Mutating a nanobody against a bacterial alpha/beta hydrolase

The target was a bacterial protein of the alpha/beta hydrolase family.

Target sequence: MLAYDMRNFGHSGAANGGVFTVGRYESRDVIGSLNYVRSRADTRDMTIGLFSRCVGCNATMFAMTRRPEAFEGVRCMASPQPLSSGVALQRALERFGLPAHYIDDLNERIRLQTSFTIDEFSPVPWAKSVTIPTFLYQVRDDLYTRPSDIQAMHDNIPATEKELHWIEGTTRRWDGYTYFQREPAQILKWFGRFMA

Starting nanobody: QVQLQESGGGLVQAGGSLRLSCAASGTPISPFIMGWYRQAPGKERELVAGIGLNGRTRYADSVKSRFTISRDNAKNTVYLQMNSLKPEDTAVYYCAALDFFDGFKEYWGQGTQVTVSS

Predicted starting complex, target first:
């Protein structure tokens, strides 16, 4: 039995933080990876579970919105540290002491370059397409997110088997990415429930 | 990689003026939100002035009407004109850039000392 790890779509050291296509272009890599695993004789009969962090989570949710049939047979997902680009920008402006309306200047430039606004890259509405068992975990007090936004992502997931775990006692986003290495039992239990 | 270098600090009598410059190298500053910050001994660093991509400015209440931030994207430089200087303006002044397009990375200069004597 092999769990597919989507870390290539949301690696911690290269978390894009500022790429306004967050999840849209990367969603093709999620679909391509599923197609690849399914096309090979050595992997096509394996049970599939997803481990999708940061941008990889956004890309996976967007791919579920666009191509839900590609996820047929996928048993579950665990997703560290999802984020909304608009919220991350708001948090950055707050740390700099700058007014929130500076987002309007950025949206003008982003729309001219991409035809989208920052809000159109949000995973919150895409969470409505997540029908597989999903375990989210997030540093509650990290510098790039708001708990209410992460809660909204979780609440929008229609899957009945869903959990949101808050990592407390730190503001460091990196401590969320390394949580599985420190506390593997909860996430291994999640995969064990749905992949057996 | 962006590098920021402040200049123009020094000693000035109260009521005087200074102009700080922040020269950037490594990449154009046009996509950045730029700011001037200051830190007096024993105090937290505070925003003095900010300027957005489209030239929109913001000032701390303590410096409003006396300080003017501007940017010259062609020269890759941000300025802080400081008029009617007061002893409480004494601090190390830092130039900062927020790179929204590359992970919300923060870039800071080394700082320049401004000392206002009475």
């Amino acid at each position: 039995m092999l769990a597919y790890d989507m870390r290539n779509f949301g690696h911690s050291g290269a978390a894009n933080g500022g790429v306004f296509t967050v999840g849209r272009y990367e969603s093709r890599d999620v679909i391509g990876s599923l197609n690849y695993v399914r096309s090979r004789a050595d992997t096509r009969d394996m049970t599939i579970g997803l481990f999708s962090r940061c941008v990889g989570c956004n890309a996976t949710m967007f791919a579920m919105t666009r191509r839900p049939e590609a996820f047929e047979g996928v048993r579950c997902m665990a997703s560290p540290q999802p984020l909304s680009s608009g919220v991350a920008l708001q948090r950055a402006l707050e740390r700099f002491g700058l007014p929130a309306h500076y987002i309007d200047d950025l949206n003008e430039r982003i729309r001219l370059q991409t035809s989208f606004t920052i809000d159109e890259f949000s995973p919150v509405p895409w969470a409505k397409s997540v029908t597989i068992p999903t375990f989210l975990y997030q540093v509650r007090d990290d510098l790039y997110t708001r708990p209410s936004d992460i809660q909204a992502m979780h609440d929008n997931i229609p899957a009945t088997e869903k959990e949101l775990h808050w990592i407390e006692g730190t503001t460091r986003r990196w401590d969320g990415y390394t949580y599985f290495q420190r506390e593997p039992a909860q996430i291994l239990k999640w995969f064990g429930r749905f992949m057996a | 990689q962006v590098q920021l270098q402040e200049s123009g600090g020094g000693l000035v009598q109260a009521g005087g003026s200074l102009r700080l410059s922040c020269a950037a190298s490594g990449t154009p500053i046009s996509p950045f939100i730029m700011g001037w910050y200051r830190q007096a001994p024993g105090k937290e660093r505070e925003l003095v002035a900010g300027i957005g991509l489209n030239g929109r400015t913001r000032y701390a209440d303590s410096v409003k009407s006396r300080f003017t931030i501007s940017r010259d994207n062609a020269k890759n430089t941000v300025y802080l004109q400081m008029n009617s200087l007061k002893p409480e303006d004494t601090a190390v002044y830092y130039c900062a850039a927020l790179d929204f397009f590359d992970g919300f990375k923060e870039y800071w200069g080394q700082g320049t000392q401004v000392t206002v004597s009475s």

Every structure and binding outcome here was predicted by computer, and none was measured. Residues are numbered sequentially along each chain, without an antibody numbering scheme.

1. The first round made F100Y/F101L/G103A in the nanobody's CDR3. F100 lay against the target's F20, L89 and L106, F101 against F20 and R109, and G103 grazed G18 and Y144. The combination was predicted to be neutral and was dropped. Y100 now met the target's L106 and I110, L101 met Q113, and A103 made little contact, suggesting an even trade of interactions.

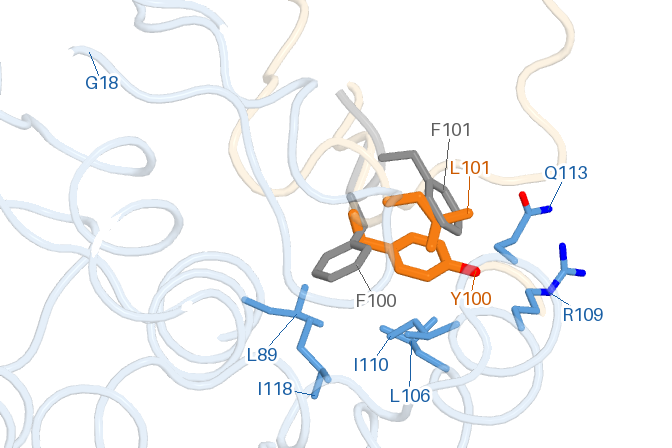
F100Y/F101L near the target's L106, I110 and Q113, with old side chains in gray, new ones in orange and target residues in blue. Throughout, dashed lines are the polar contacts of just the one model drawn; the description keeps to bonds found in a majority of the models.

2. Next came G52V/R56L/F100V. In CDR2, G52 brushed the target's Y102 and D105, while R56 hydrogen-bonded to H101 and Y102 and formed a salt bridge with D105. F100 sat on the target's F20, L89 and L106. This variant was a poorer predicted binder than the start. It could not be placed reliably on the target, so the loss of the arginine's polar bonds was only one possible cause.

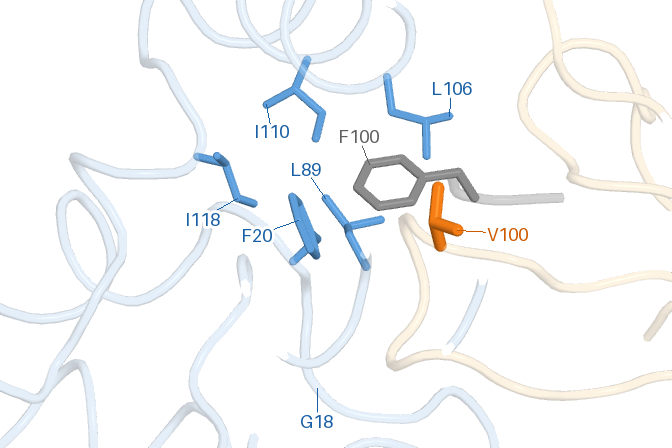
F100V with the target's F20, L89 and L106.

3. D102L replaced a CDR3 aspartate that only skimmed the target's N16 and G18. The mutation was predicted to be beneficial, giving a new best design so far. The leucine merely grazed the target's V19, and a few contacts elsewhere disappeared, so the contacts did not explain the gain.

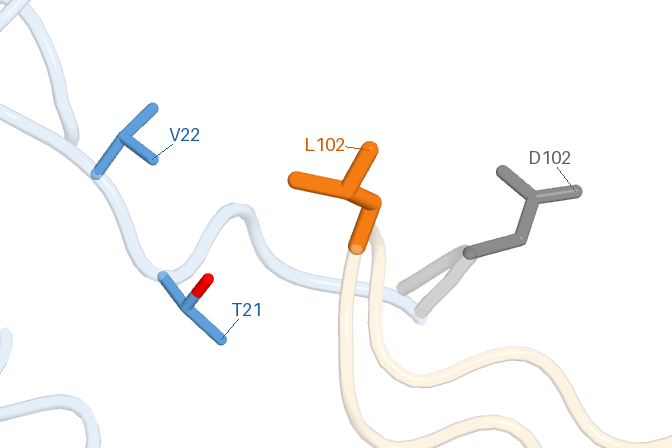
D102L beside the target's T21 and V22.

4. G52N added a side chain to a CDR2 position lightly touching the target's Y102. Its predicted effect was neutral, and glycine stayed. The asparagine rested on the target's Y102 and hydrogen-bonded to D105, but the nanobody's R56 and F104 lost packing against the target's H101 and S85, respectively, perhaps cancelling the benefit.

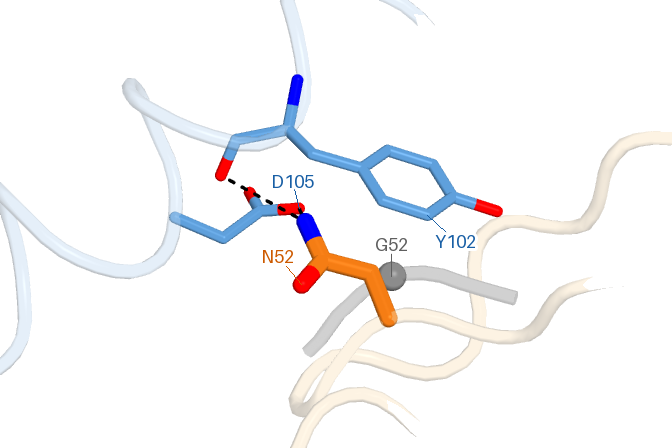
G52N with the target's Y102 and D105.

5. I51L altered the neighboring CDR2 residue, also in marginal contact with the target's Y102. The result was a poorer predicted binder than the best design so far. Leucine touched just as little, while the nanobody's R56 exchanged its hydrogen bonds to the target's H101 for packing on Y102 and D105. The cost may therefore have been indirect, through the shape of the loop.

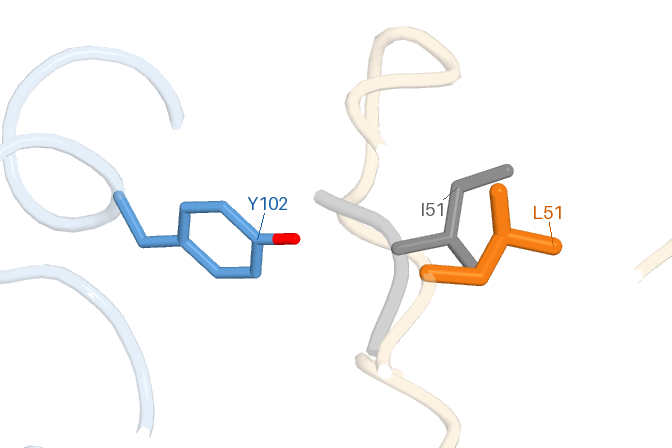
I51L next to the target's Y102.

6. L98I changed a CDR3 leucine resting on the target's F96. This was predicted to be deleterious. Isoleucine kept that contact and added the target's A92, but the nanobody's F100 lost its packing on A92 and L93 of the same target helix. Branching closer to the backbone may have disturbed a more valuable neighbor.

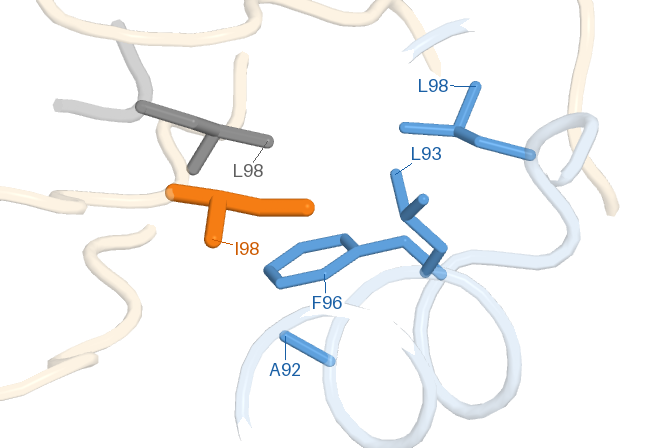
The nanobody's L98I among the target's A92, L93 and F96.

7. This round combined I51V/L53K/F101L. I51 grazed the target's Y102, L53 lay across D105, L106 and R109, and F101 leaned on I110 and T114. The variant was a far poorer predicted binder, and no reliable complex emerged. A lysine near the target's positively charged R109 could have been unfavorable, although its effect could not be separated from the other mutations.

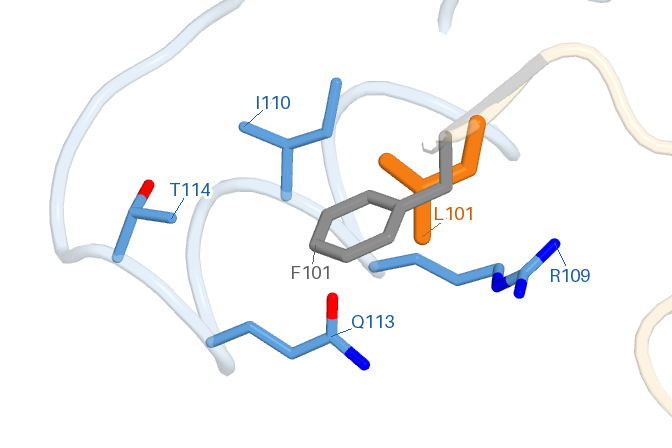
F101L with the target's R109, I110, Q113 and T114.

8. S30D put a negative charge on a CDR1 position just within reach of the target's R109. It was predicted to be neutral and was not kept. Aspartate remained peripheral and formed no salt bridge, so a nearby opposite charge was apparently not enough.

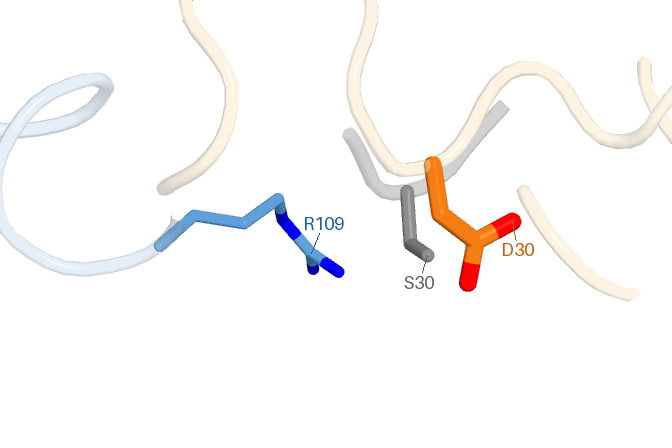
S30D near the target's R109.

9. R56Y changed only the CDR2 arginine, which hydrogen-bonded to the target's H101 and Y102 and paired with D105. The mutation was predicted to be strongly deleterious. The model gave no trustworthy placement, plausibly because tyrosine could not supply the positive charge that complemented the target's D105. That reading also fitted round 2, where leucine occupied this position.

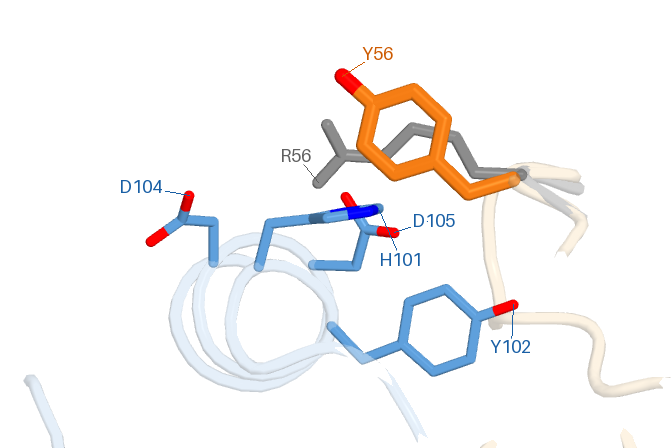
R56Y laid onto the earlier design's pose, with the target's H101, Y102 and D105.

10. S30H/F104M/E106I spanned CDR1 and CDR3. S30 brushed the target's R109, F104 covered V19, S85, A88 and L89, and E106 lay on F96 while forming a salt bridge with R95. Together they gave a poorer predicted binder. H30 stayed peripheral, M104 met the target's A88, L89 and Y144, and I106 retained only F96. Losing the aromatic ring or the salt bridge might have been responsible.

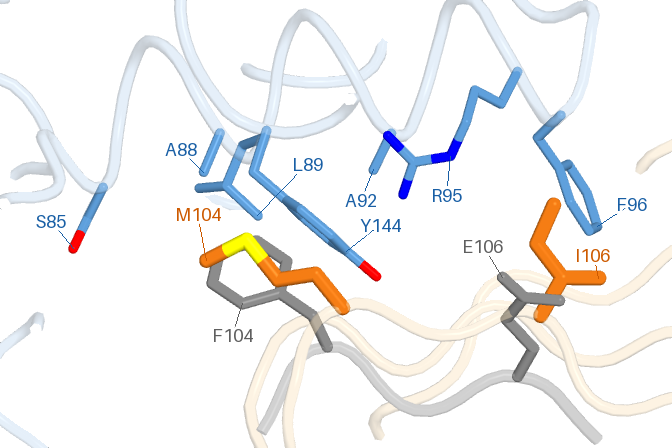
F104M/E106I with the target's A88, L89, R95, F96 and Y144.

11. R58K exchanged a CDR2 arginine that sat against the target's P99 and hydrogen-bonded through its backbone to Y102. The lysine version was a better predicted binder and was carried forward alongside D102L. Lysine made the same interactions, leaving the improvement unexplained by contacts.

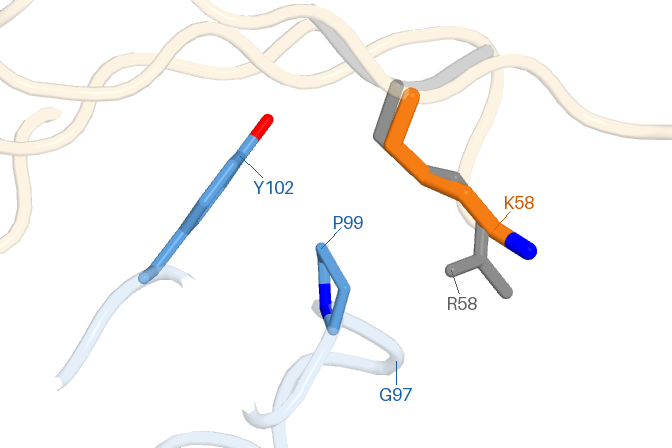
R58K beside the target's G97, P99 and Y102.

12. F100L/G103W/F104P reworked CDR3. F100 had contacted the target's L89, A92, L93 and F96, G103 scarcely reached N16, and F104 rested on A88 and L89. The set was predicted to be beneficial and joined the best design so far. L100 met the target's L89, L93 and L106, W103 reached L83, A88 and Y144, and P104 fitted against A88, L89, A92 and Y144. The nanobody's L102 also gained the target's V22 and I110, plus a backbone hydrogen bond to S85. Tryptophan may have covered more nonpolar surface while proline stiffened the loop, but the credit belonged to the set.

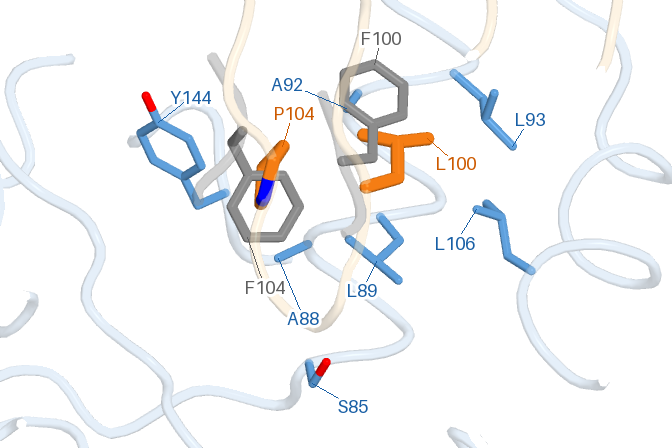
F100L/F104P with the target's A88, L89, A92, L93, L106 and Y144.

13. L102Q replaced the CDR3 leucine, by now nestled among the target's F20, V22, I110 and F121, with its backbone bonded to S85. The change was predicted to be deleterious. Glutamine left that cluster for the target's G18 and a backbone hydrogen bond with V19, and the nanobody's W103 lost its contact with the target's A88. A polar amide probably suited this hydrophobic site less well, consistent with leucine's earlier advantage over aspartate.

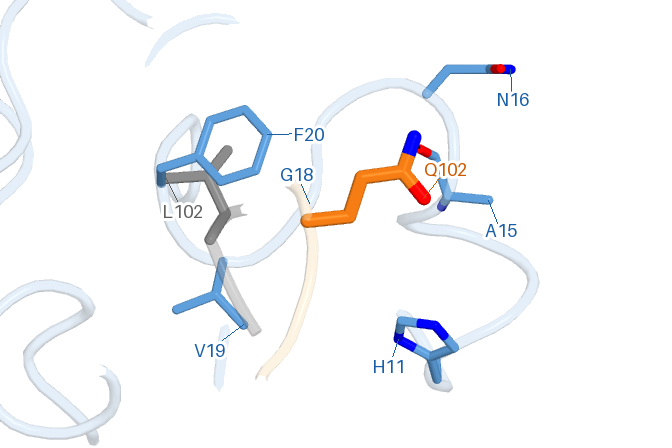
L102Q, with the old binder laid onto the new pose, near the target's G18, V19 and F20.

14. In I33F/W103F/P104I, the CDR1 isoleucine had touched the target's Y102, while the two CDR3 residues together covered L83, A88, L89, A92 and Y144. A far poorer predicted binder resulted. F33 added the target's L93, F96 and L98, and I104 kept proline's partners, but F103 only grazed G17. The nanobody's L102 also lost its hold on the target's S85 and I110. Loosening this part of CDR3 may have outweighed the new CDR1 contacts, though no mutation was tested alone.

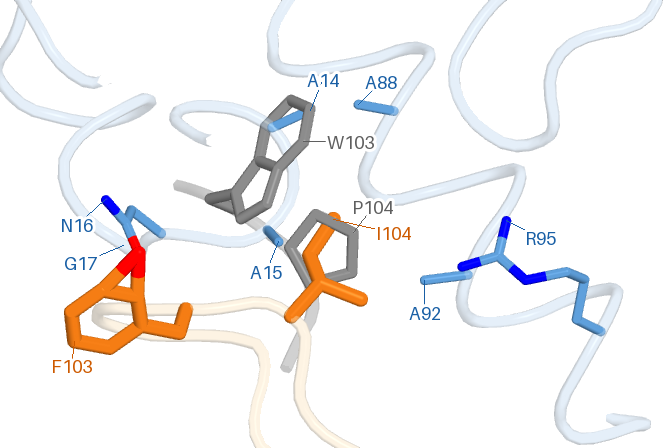
W103F/P104I with the target's G17, A88 and A92.

15. I51L/L53M/L100F altered CDR2 and CDR3. I51 skimmed the target's Y102, L53 touched L106, and L100 lay on L89, L93 and L106. This was a better predicted binder, and all three mutations were kept. L51 stayed marginal, M53 added the target's D105, and F100 added A92 and F96. The backbone of the nanobody's P31 gained a hydrogen bond to the target's R109. As in round 5, R56 lost its hydrogen bonds to the target's H101, so broader packing may have offset a cost of I51L.

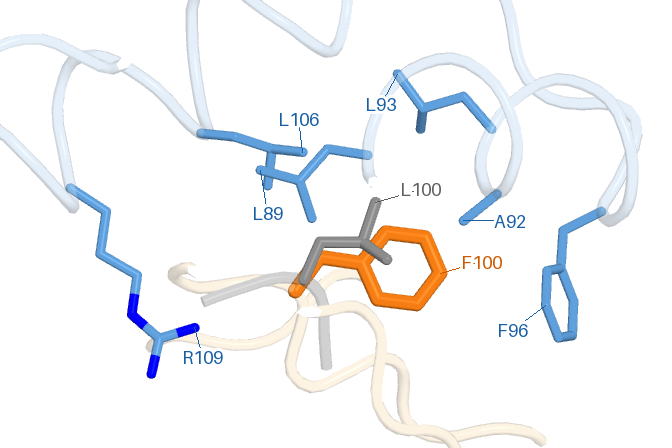
L100F among the target's L89, A92, L93, F96 and L106.

16. E106A shortened a CDR3 glutamate that lay against the target's F96. The mutation was predicted to be neutral, and glutamate stayed. Alanine still reached the target's F96, and the earlier salt bridge to R95 was already absent, so there was probably little to lose.

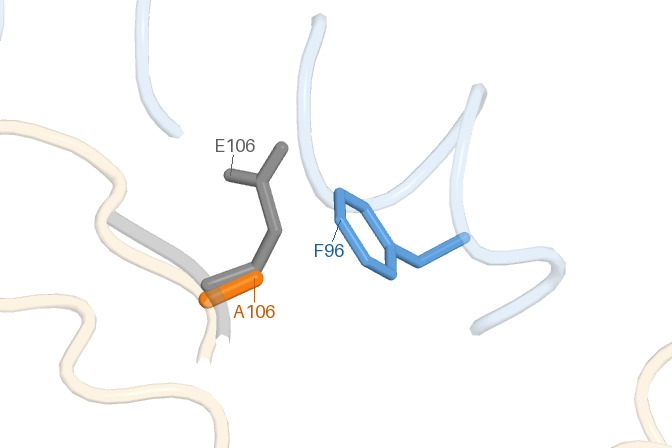
E106A beside the target's F96.

The best design overall came from round 15 and was a far better predicted binder than the start, with a confidently modelled interface. It carried I51L/L53M/R58K/D102L/G103W/F104P, position 100 having returned to phenylalanine.

Final nanobody: QVQLQESGGGLVQAGGSLRLSCAASGTPISPFIMGWYRQAPGKERELVAGLGMNGRTKYADSVKSRFTISRDNAKNTVYLQMNSLKPEDTAVYYCAALDFFLWPKEYWGQGTQVTVSS

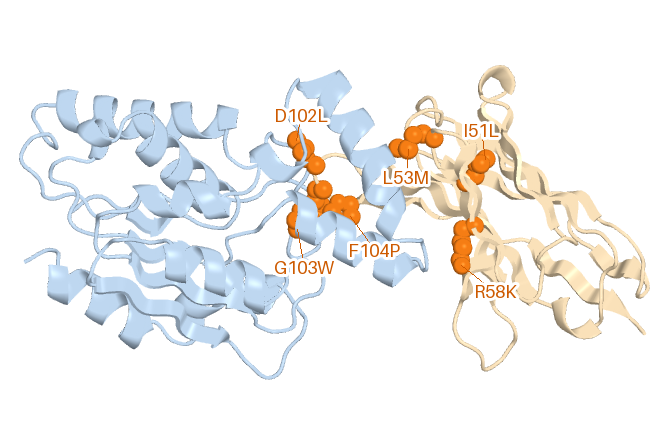
The whole final complex, with the target in pale blue, the nanobody in pale orange and side chains that differ from the start as orange spheres.

Against this target, the predictions favored a largely hydrophobic CDR3. Phenylalanine at 100 covered the target's helix from L89 to F96, phenylalanine at 101 met I110 and T114, and leucine at 102 reached I110 and F121. Tryptophan at 103 and proline at 104, favored as part of a set, covered the target's A88 and Y144. Leucine was preferred to isoleucine at the nanobody's position 98, while its position 106 needed no charge in the final design.

In CDR2, the predictions favored arginine at 56 opposite the target's D105, lysine at 58 against P99 and, less certainly, a nonpolar side chain at 53 against L106. They argued most clearly against tyrosine at the nanobody's position 56 and a polar residue at its position 102. Combinations that put lysine at 53 or replaced the tryptophan and proline pair were also strongly disfavored. Added contacts did not reliably improve predicted binding when neighboring residues lost theirs.